Side chains at a nanobody interface with a Campylobacter DUF2695 protein

A leucine on a target helix, met by several binder side chains at once, distinguishes this site on a DUF2695 domain-containing protein from Campylobacter. Around it lie more nonpolar residues and a number of acidic ones.

Target sequence: MNAKSMEKSKRKEVLKAIKEKELAEFRQNLPMSEDKFIQLFEILDAQLHAHGCDHSLKLTEQILSNLDVKDVLSVLAWLEEQGGYCDCEVMANVEQKFEYLDEKLI

Starting nanobody: QLQLVESGGGLVQAGGSMRLSCAASGSGVVLAMGWHRQAPGKQRELVAAILRGGITYDDSVKGRFTISRDNTKNTVYLQMNSLKVEDTAVYYCARVVLEDNIPELYWGQGTQVTVSS

The two are predicted to dock like this:
């Protein structure tokens, strides 16, 4: 193994460690359980198909309230931080951040 | 560190009006401000919120309630018009503040609103 191959392997290890730390921080700072996020995305997808998006978080707020989420305001603020300013953006921009929960994507 | 103090609750006849105030002390980047309510035997529900993307209202209060803030962002208001008996609840103000890149939720102690027929 030459010096260039070792340096490239070492850089890949550092990038992997950064990625793992970022995921751990993301999971640690979630405003509600991962199970509630799964339920949110499933219900929201169905509601958007039936009703469309009015460019607000109306459907998301209703779903969170029905899921007995204690901190609805905190979840809505967090969704906006992730790029979800309306119901369709929650599905488009935020759902993909939870792909780590899907073991089928190998 | 953030303290929220509600005021303005009390007894009012149906069809009447009431204005709630929520004064905040402390620092931090404010991500969201809102009002929740909890009626006896029911779960706490979001009534109105000011988010960076806009204002949202629960359908049951839309057109009757108005959330607003002063320019200093230290006080948030809930103007409640055309009050109904079903609006009877403890109203809580809430704020989400960004602290060290982590959103933190703060609650007031609540103020009772009672709407009599």
């Amino acid at each position: 193994m030459n010096a260039k191959s070792m340096e490239k392997s070492k850089r890949k290890e550092v990038l992997k460690a950064i990625k793992e730390k970022e995921l751990a921080e993301f999971r640690q700072n979630l405003p509600m359980s991962e199970d509630k996020f799964i339920q949110l995305f499933e219900i929201l997808d169905a509601q958007l198909h039936a009703h469309g998006c009015d460019h607000s978080l109306k459907l998301t707020e209703q779903i969170l309230s029905n899921l007995d989420v204690k901190d609805v305001l905190s979840v809505l603020a967090w969704l906006e931080e992730q790029g979800g300013y309306c119901d369709c953006e929650v599905m488009a921009n935020v759902e993909q951040k939870f792909e780590y929960l899907d073991e089928k994507l190998i | 560190q953030l303290q929220l103090v509600e005021s303005g609750g009390g007894l009012v006849q149906a069809g009447g009006s009431m204005r709630l105030s929520c004064a905040a002390s402390g620092s931090g980047v404010v991500l969201a401000m809102g009002w929740h309510r909890q009626a006896p035997g029911k779960q706490r529900e979001l009534v109105a919120a000011i988010l960076r993307g806009g204002i949202t209202y629960d359908d049951s209060v839309k057109g009757r309630f108005t959330i607003s803030r002063d320019n200093t962002k230290n006080t948030v208001y809930l103007q409640m018009n055309s009050l109904k008996v079903e609006d009877t609840a403890v109203y809580y103000c809430a704020r989400v503040v960004l602290e060290d890149n982590i959103p933190e939720l703060y609650w007031g102690q609540g103020t009772q609103v009672t709407v009599s027929s």

All structures and binding changes here are computed from modelled interfaces, and none is measured. Residues are numbered sequentially along each chain, without an antibody numbering scheme.

The leucine is target Leu73, and binder Ala32, His36 and Val96 rest against it. Of the nanobody's variable loops, CDR1 reaches target Glu81, CDR2 hydrogen-bonds to Glu80, and CDR3 meets Ala77 and Asp71. Each design makes one substitution in the running best, initially the starting nanobody, and is compared with it.

1. L105W enlarges a CDR3 leucine that lies against target Asp71. The prediction flags a large possible loss of affinity. No reliable bound arrangement emerges, so there are no new contacts to interpret, but the rigid indole may need more room than this spot offers. Leu105 stays.

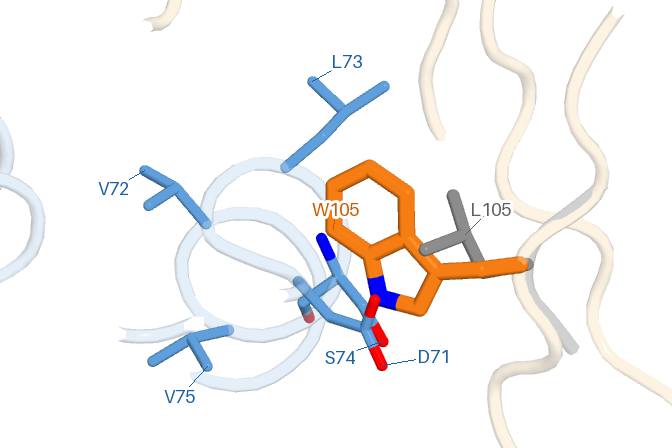
L105W laid onto the earlier pose, with the old side chain gray, the new one orange, and target residues Asp71 to Val75 blue. Here and below, any dashes link polar atoms that lie close in one sampled model; only those that persist from model to model count as bonds in the text.

2. R52P replaces a CDR2 arginine that hydrogen-bonds through its backbone to target Glu80 and forms a salt bridge with Glu81. Predicted affinity is logged as much worse, and the arginine is kept. The model cannot place this variant with confidence. Proline has no amide hydrogen to donate and restricts the backbone, so it probably disrupts the loop's hold on Glu80.

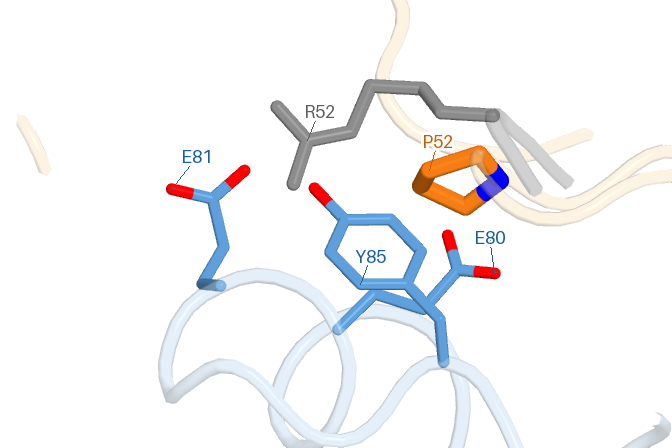
R52P superimposed on the earlier pose, beside target Glu80, Glu81 and Tyr85.

3. L51W puts tryptophan in place of a CDR2 leucine nestled against target Leu76 and Glu80. Once it is made, the modelled interaction is severely undermined, and the starting nanobody remains the running best. The variant's position on the target is uncertain. A plausible reading is that a space fitted to leucine cannot take a double ring.

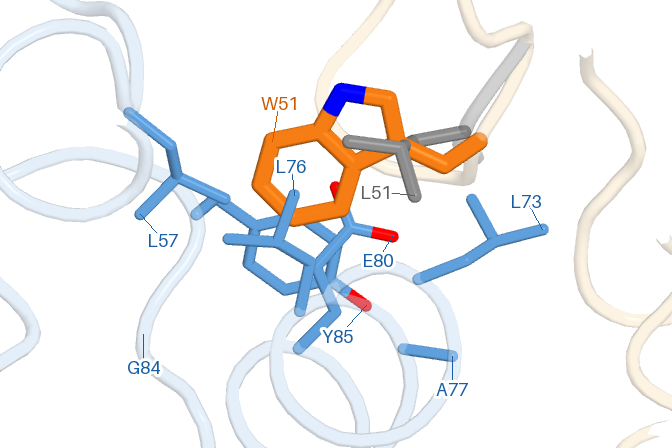
L51W overlaid on the earlier pose, among target residues including Leu57, Leu76 and Glu80.

4. D58K reverses the charge of a CDR2 aspartate close to target Glu61. Our model estimates that it boosts binding, and it is carried forward. Binder Lys58 only grazes Glu61, so the benefit probably comes from removing repulsion between two carboxylates more than from any new attraction. The gain holds even though binder Lys62 now approaches a like charge, the target's own Lys58.

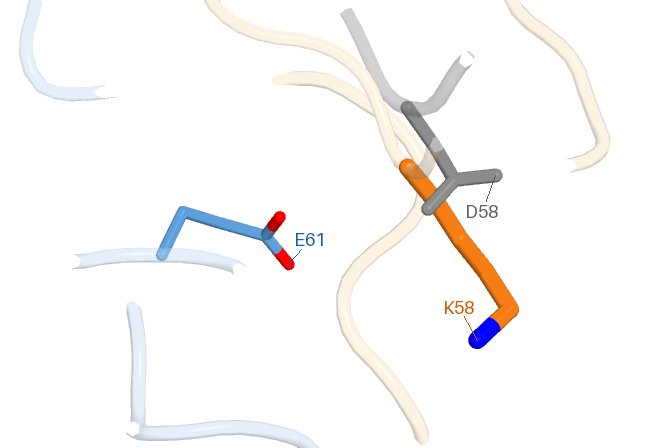
D58K beside target Glu61.

5. G54H adds a side chain to a CDR2 glycine that just brushes target Glu80. Introducing it sharply decreases predicted affinity, so Gly54 stays. No dependable complex is obtained. Glycine allows backbone angles that other residues resist, and histidine may distort or crowd the turn that presents binder Arg52 and Gly53 to Glu80.

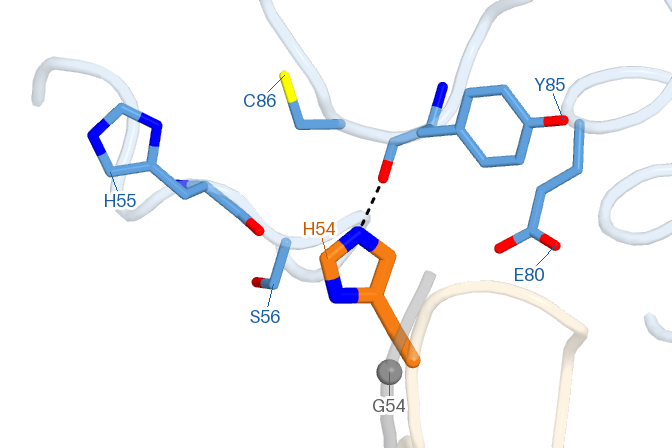
G54H with target His55, Ser56, Glu80, Tyr85 and Cys86.

6. P103Q exchanges a CDR3 proline, which has no consistent contact with the target, for glutamine. The computed call is better binding, and this design becomes the running best. Gln103 hydrogen-bonds to the backbone of target Ser74 and leans on Trp78. The longer, flexible side chain appears to bring an idle position into the interface.

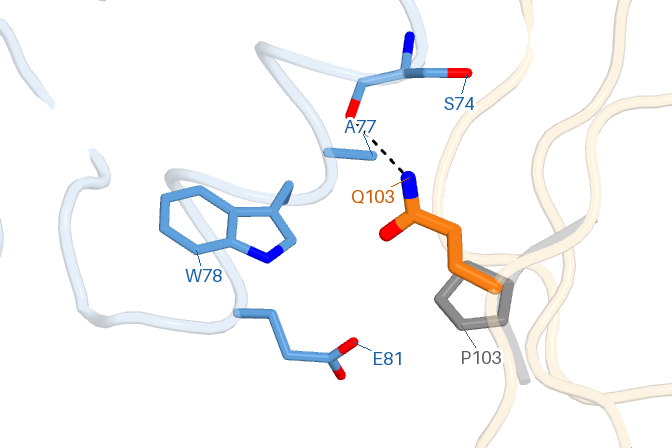
P103Q facing target Ser74, Ala77, Trp78 and Glu81.

7. G34R places arginine at the end of CDR1, where glycine makes only glancing contact with target Leu73. The model flags a possible steep fall in affinity, and the substitution is dropped. It finds no convincing way to seat the binder. A long, charged side chain is likely hard to accommodate where Leu73 meets the nanobody's surface.

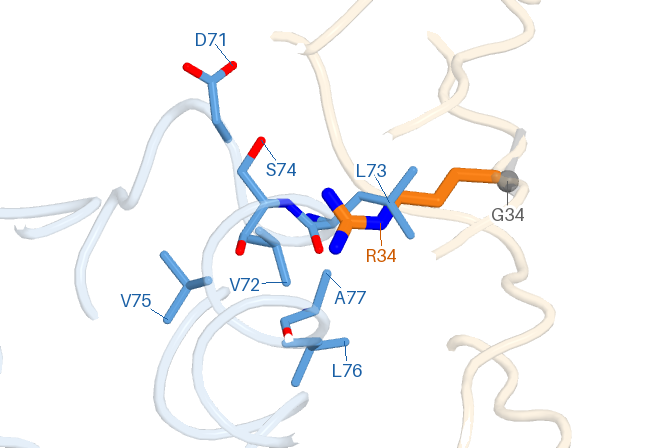
G34R laid onto the earlier pose, near the target stretch from Asp71 to Ala77.

8. G34P puts proline at the same glycine beside target Leu73. Predicted affinity is logged as far lower, leaving Gly34 in place. The bound geometry is again unresolved. Proline is compact and uncharged, so charge cannot explain both results. The position may need glycine's small size, its backbone freedom, or both.

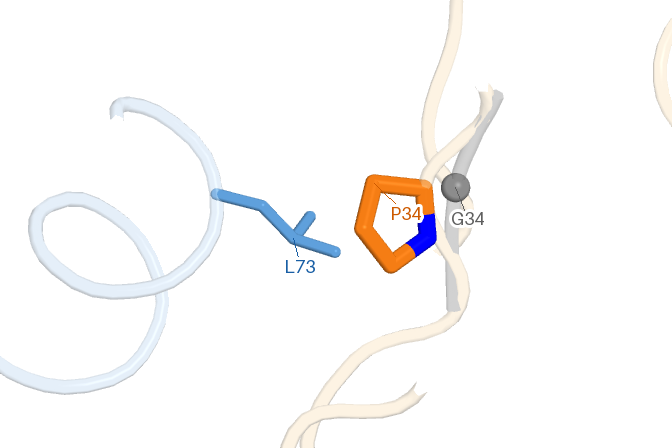
G34P superimposed on the earlier pose, next to target Leu73.

9. Q103N removes one methylene from the glutamine that engages the backbone of target Ser74 and the side of Trp78. With this change made, the predicted interaction is strengthened, and Asn103 enters the running best. It gives up both earlier contacts and hydrogen-bonds to target Glu81. A charged acceptor may be a better partner for the amide, and a shorter side chain has less freedom to lose on binding.

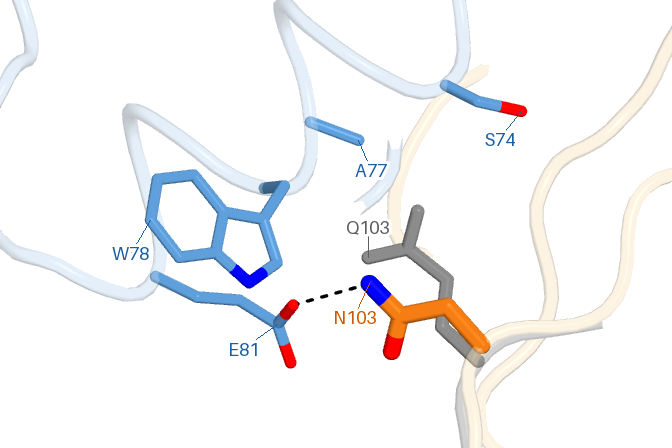
Q103N with target Ser74, Ala77, Trp78 and Glu81.

10. L31H swaps a CDR1 leucine resting on target Glu81 for histidine. Our model estimates that binding is greatly diminished, so Leu31 is retained. His31 does form a hydrogen bond to Glu81, and the contacts alone do not explain so large a loss. Perhaps the bond fails to repay the cost of stripping water from the ring and losing leucine's nonpolar fit.

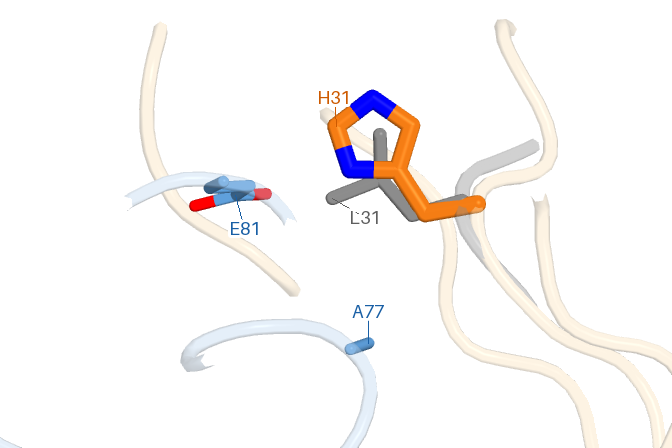
L31H beside target Ala77 and Glu81.

11. T56I changes a CDR2 threonine with no lasting target contact to isoleucine. Introducing it increases predicted affinity, and it joins the running best. Ile56 packs against target Glu61, while binder Leu46 in the framework shifts from target Val72 and Leu73 back to Glu61, its partner in the starting complex. Isoleucine keeps threonine's branching and adds nonpolar surface, which probably suits the carbon stem of the glutamate.

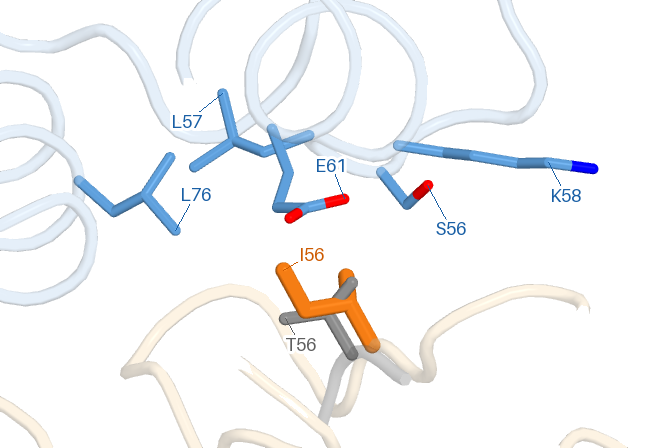
T56I among target Ser56, Leu57, Lys58, Glu61 and Leu76.

12. L51G removes the CDR2 side chain that sits against target Leu76 and Glu80. The predicted call is far worse binding, and Leu51 stays. The variant has no trustworthy placement, but glycine presumably leaves a gap and loosens the loop. Taken with L51W, this suggests a space that needs filling by something close to leucine's size.

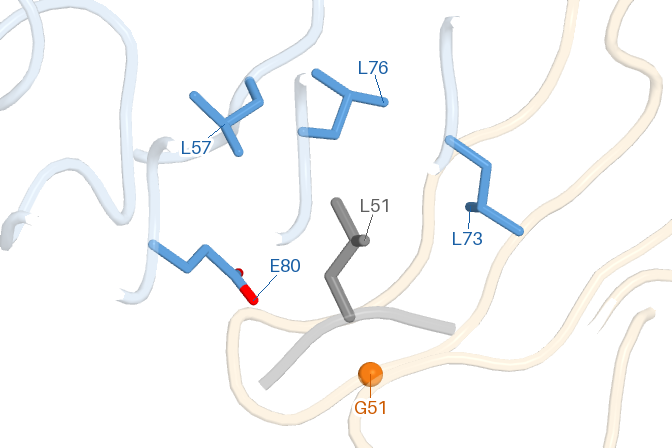
L51G overlaid on the earlier pose, with target Leu57, Leu73, Leu76 and Glu80.

13. L31D substitutes aspartate for the CDR1 leucine lying on target Glu81. The prediction flags a possible affinity loss, and the running best is unchanged. Asp31 brings its negative charge close to that of Glu81, so repulsion probably contributes. Since histidine fares even worse here, the shared cause is more likely the loss of leucine's nonpolar packing.

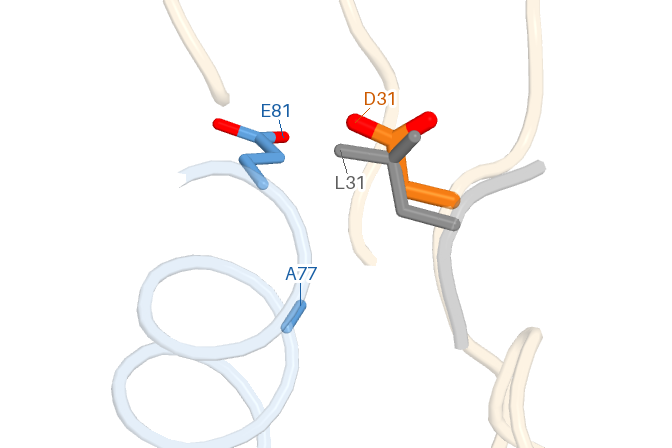
L31D beside target Ala77 and Glu81.

14. N103M replaces the CDR3 asparagine that hydrogen-bonds to target Glu81. Computed affinity is logged as roughly maintained, and Asn103 is kept. Met103 lies along target Ser74, Ala77 and Trp78, and binder Arg52 recovers its salt bridge with Glu81, which is absent in the running best. These gains seem to offset the lost hydrogen bond, so quite different chemistries can serve one position.

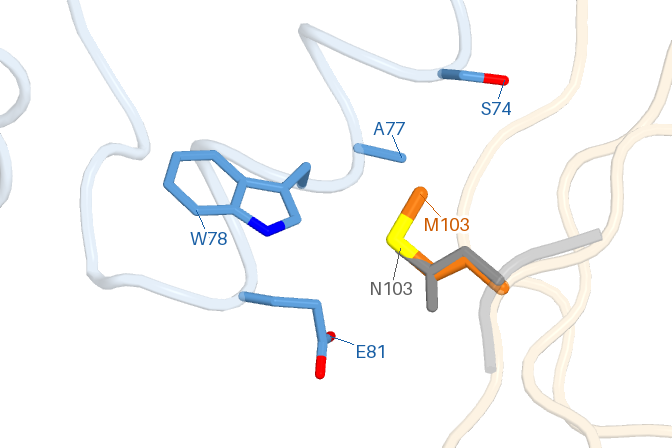
N103M alongside target Ser74, Ala77, Trp78 and Glu81.

15. R52Q neutralizes the CDR2 arginine, whose contact in the running best is its backbone hydrogen bond to target Glu80. Once it is made, the modelled interaction is about as strong as before, and Arg52 remains. Gln52 preserves the backbone bond and settles against target Glu80 and Tyr85. Set beside R52P, this suggests that the backbone matters more here than the positive charge.

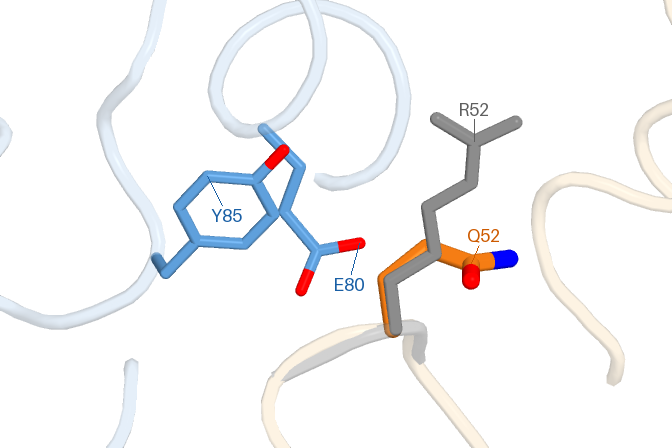
R52Q next to target Glu80 and Tyr85.

16. V96Y puts tyrosine at a CDR3 valine that touches target Leu73 and Ala77. Our model estimates that it diminishes binding, so Val96 stays. Tyr96 keeps Ala77 but trades Leu73 for Ser74. Elsewhere, binder Leu31 leaves target Glu81, binder Leu46 moves from target Glu61 to Val72, and binder Arg44 gains a salt bridge with target Asp71. The bulky ring probably shifts the whole binder, at a cost the new contacts do not cover.

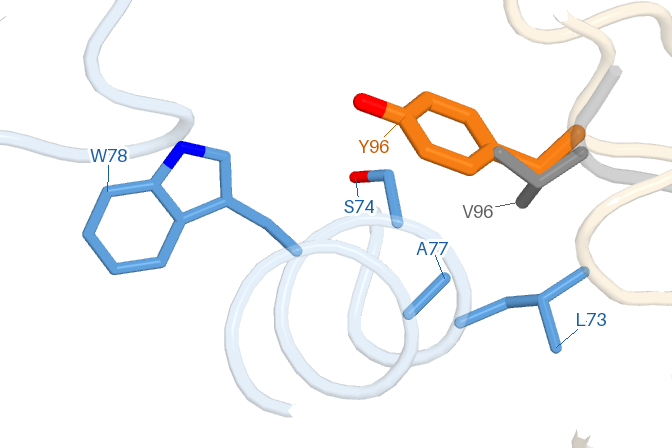
V96Y with target Leu73, Ser74, Ala77 and Trp78.

The best of the series is design 11, which differs from the start by T56I, D58K and P103N, the last reached by way of glutamine. Its predicted binding is far better than that of the starting nanobody, and its interface is modelled with confidence.

Final sequence: QLQLVESGGGLVQAGGSMRLSCAASGSGVVLAMGWHRQAPGKQRELVAAILRGGIIYKDSVKGRFTISRDNTKNTVYLQMNSLKVEDTAVYYCARVVLEDNINELYWGQGTQVTVSS

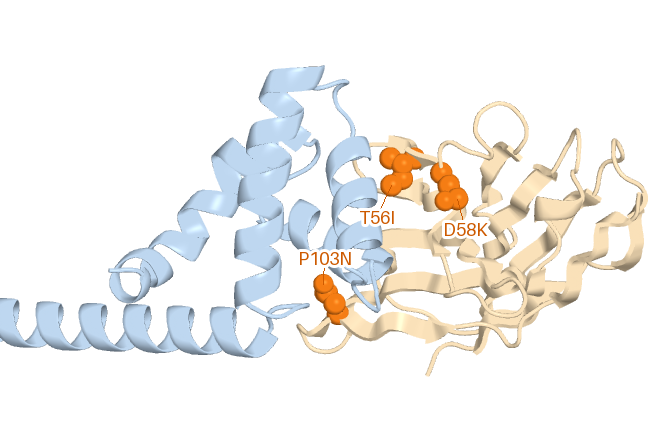
The whole final complex, with the target pale blue, the binder pale orange, and the side chains changed by T56I, D58K and P103N as orange spheres.

Against this target, the predictions favor closely fitted aliphatic side chains: binder Leu31 on target Glu81, Leu51 on Leu76 and Glu80, Val96 on Leu73 and Ala77, and Leu105 on Asp71. Binder Ala32 and His36 also meet target Leu73, and binder Asp59 hydrogen-bonds to target Gln62, though these positions are not varied here.

The target's glutamates appear to be served largely by packing and hydrogen bonds. Glu80 takes backbone bonds from binder positions 52 and 53, with arginine or glutamine equally acceptable at 52. Near Glu61, the predictions prefer isoleucine to threonine at binder position 56, and lysine to aspartate at 58. Binder position 103 does best with an asparagine that reaches Glu81 or a methionine that lies along the helix.

The predictions disfavor large aromatic rings at binder positions 51, 96 and 105, removal of the side chain at 51, histidine at 31, and proline at 52. They also favor keeping the glycines at 34 and 54, and keeping acidic side chains away from positions 31 and 58, where they would face a target glutamate.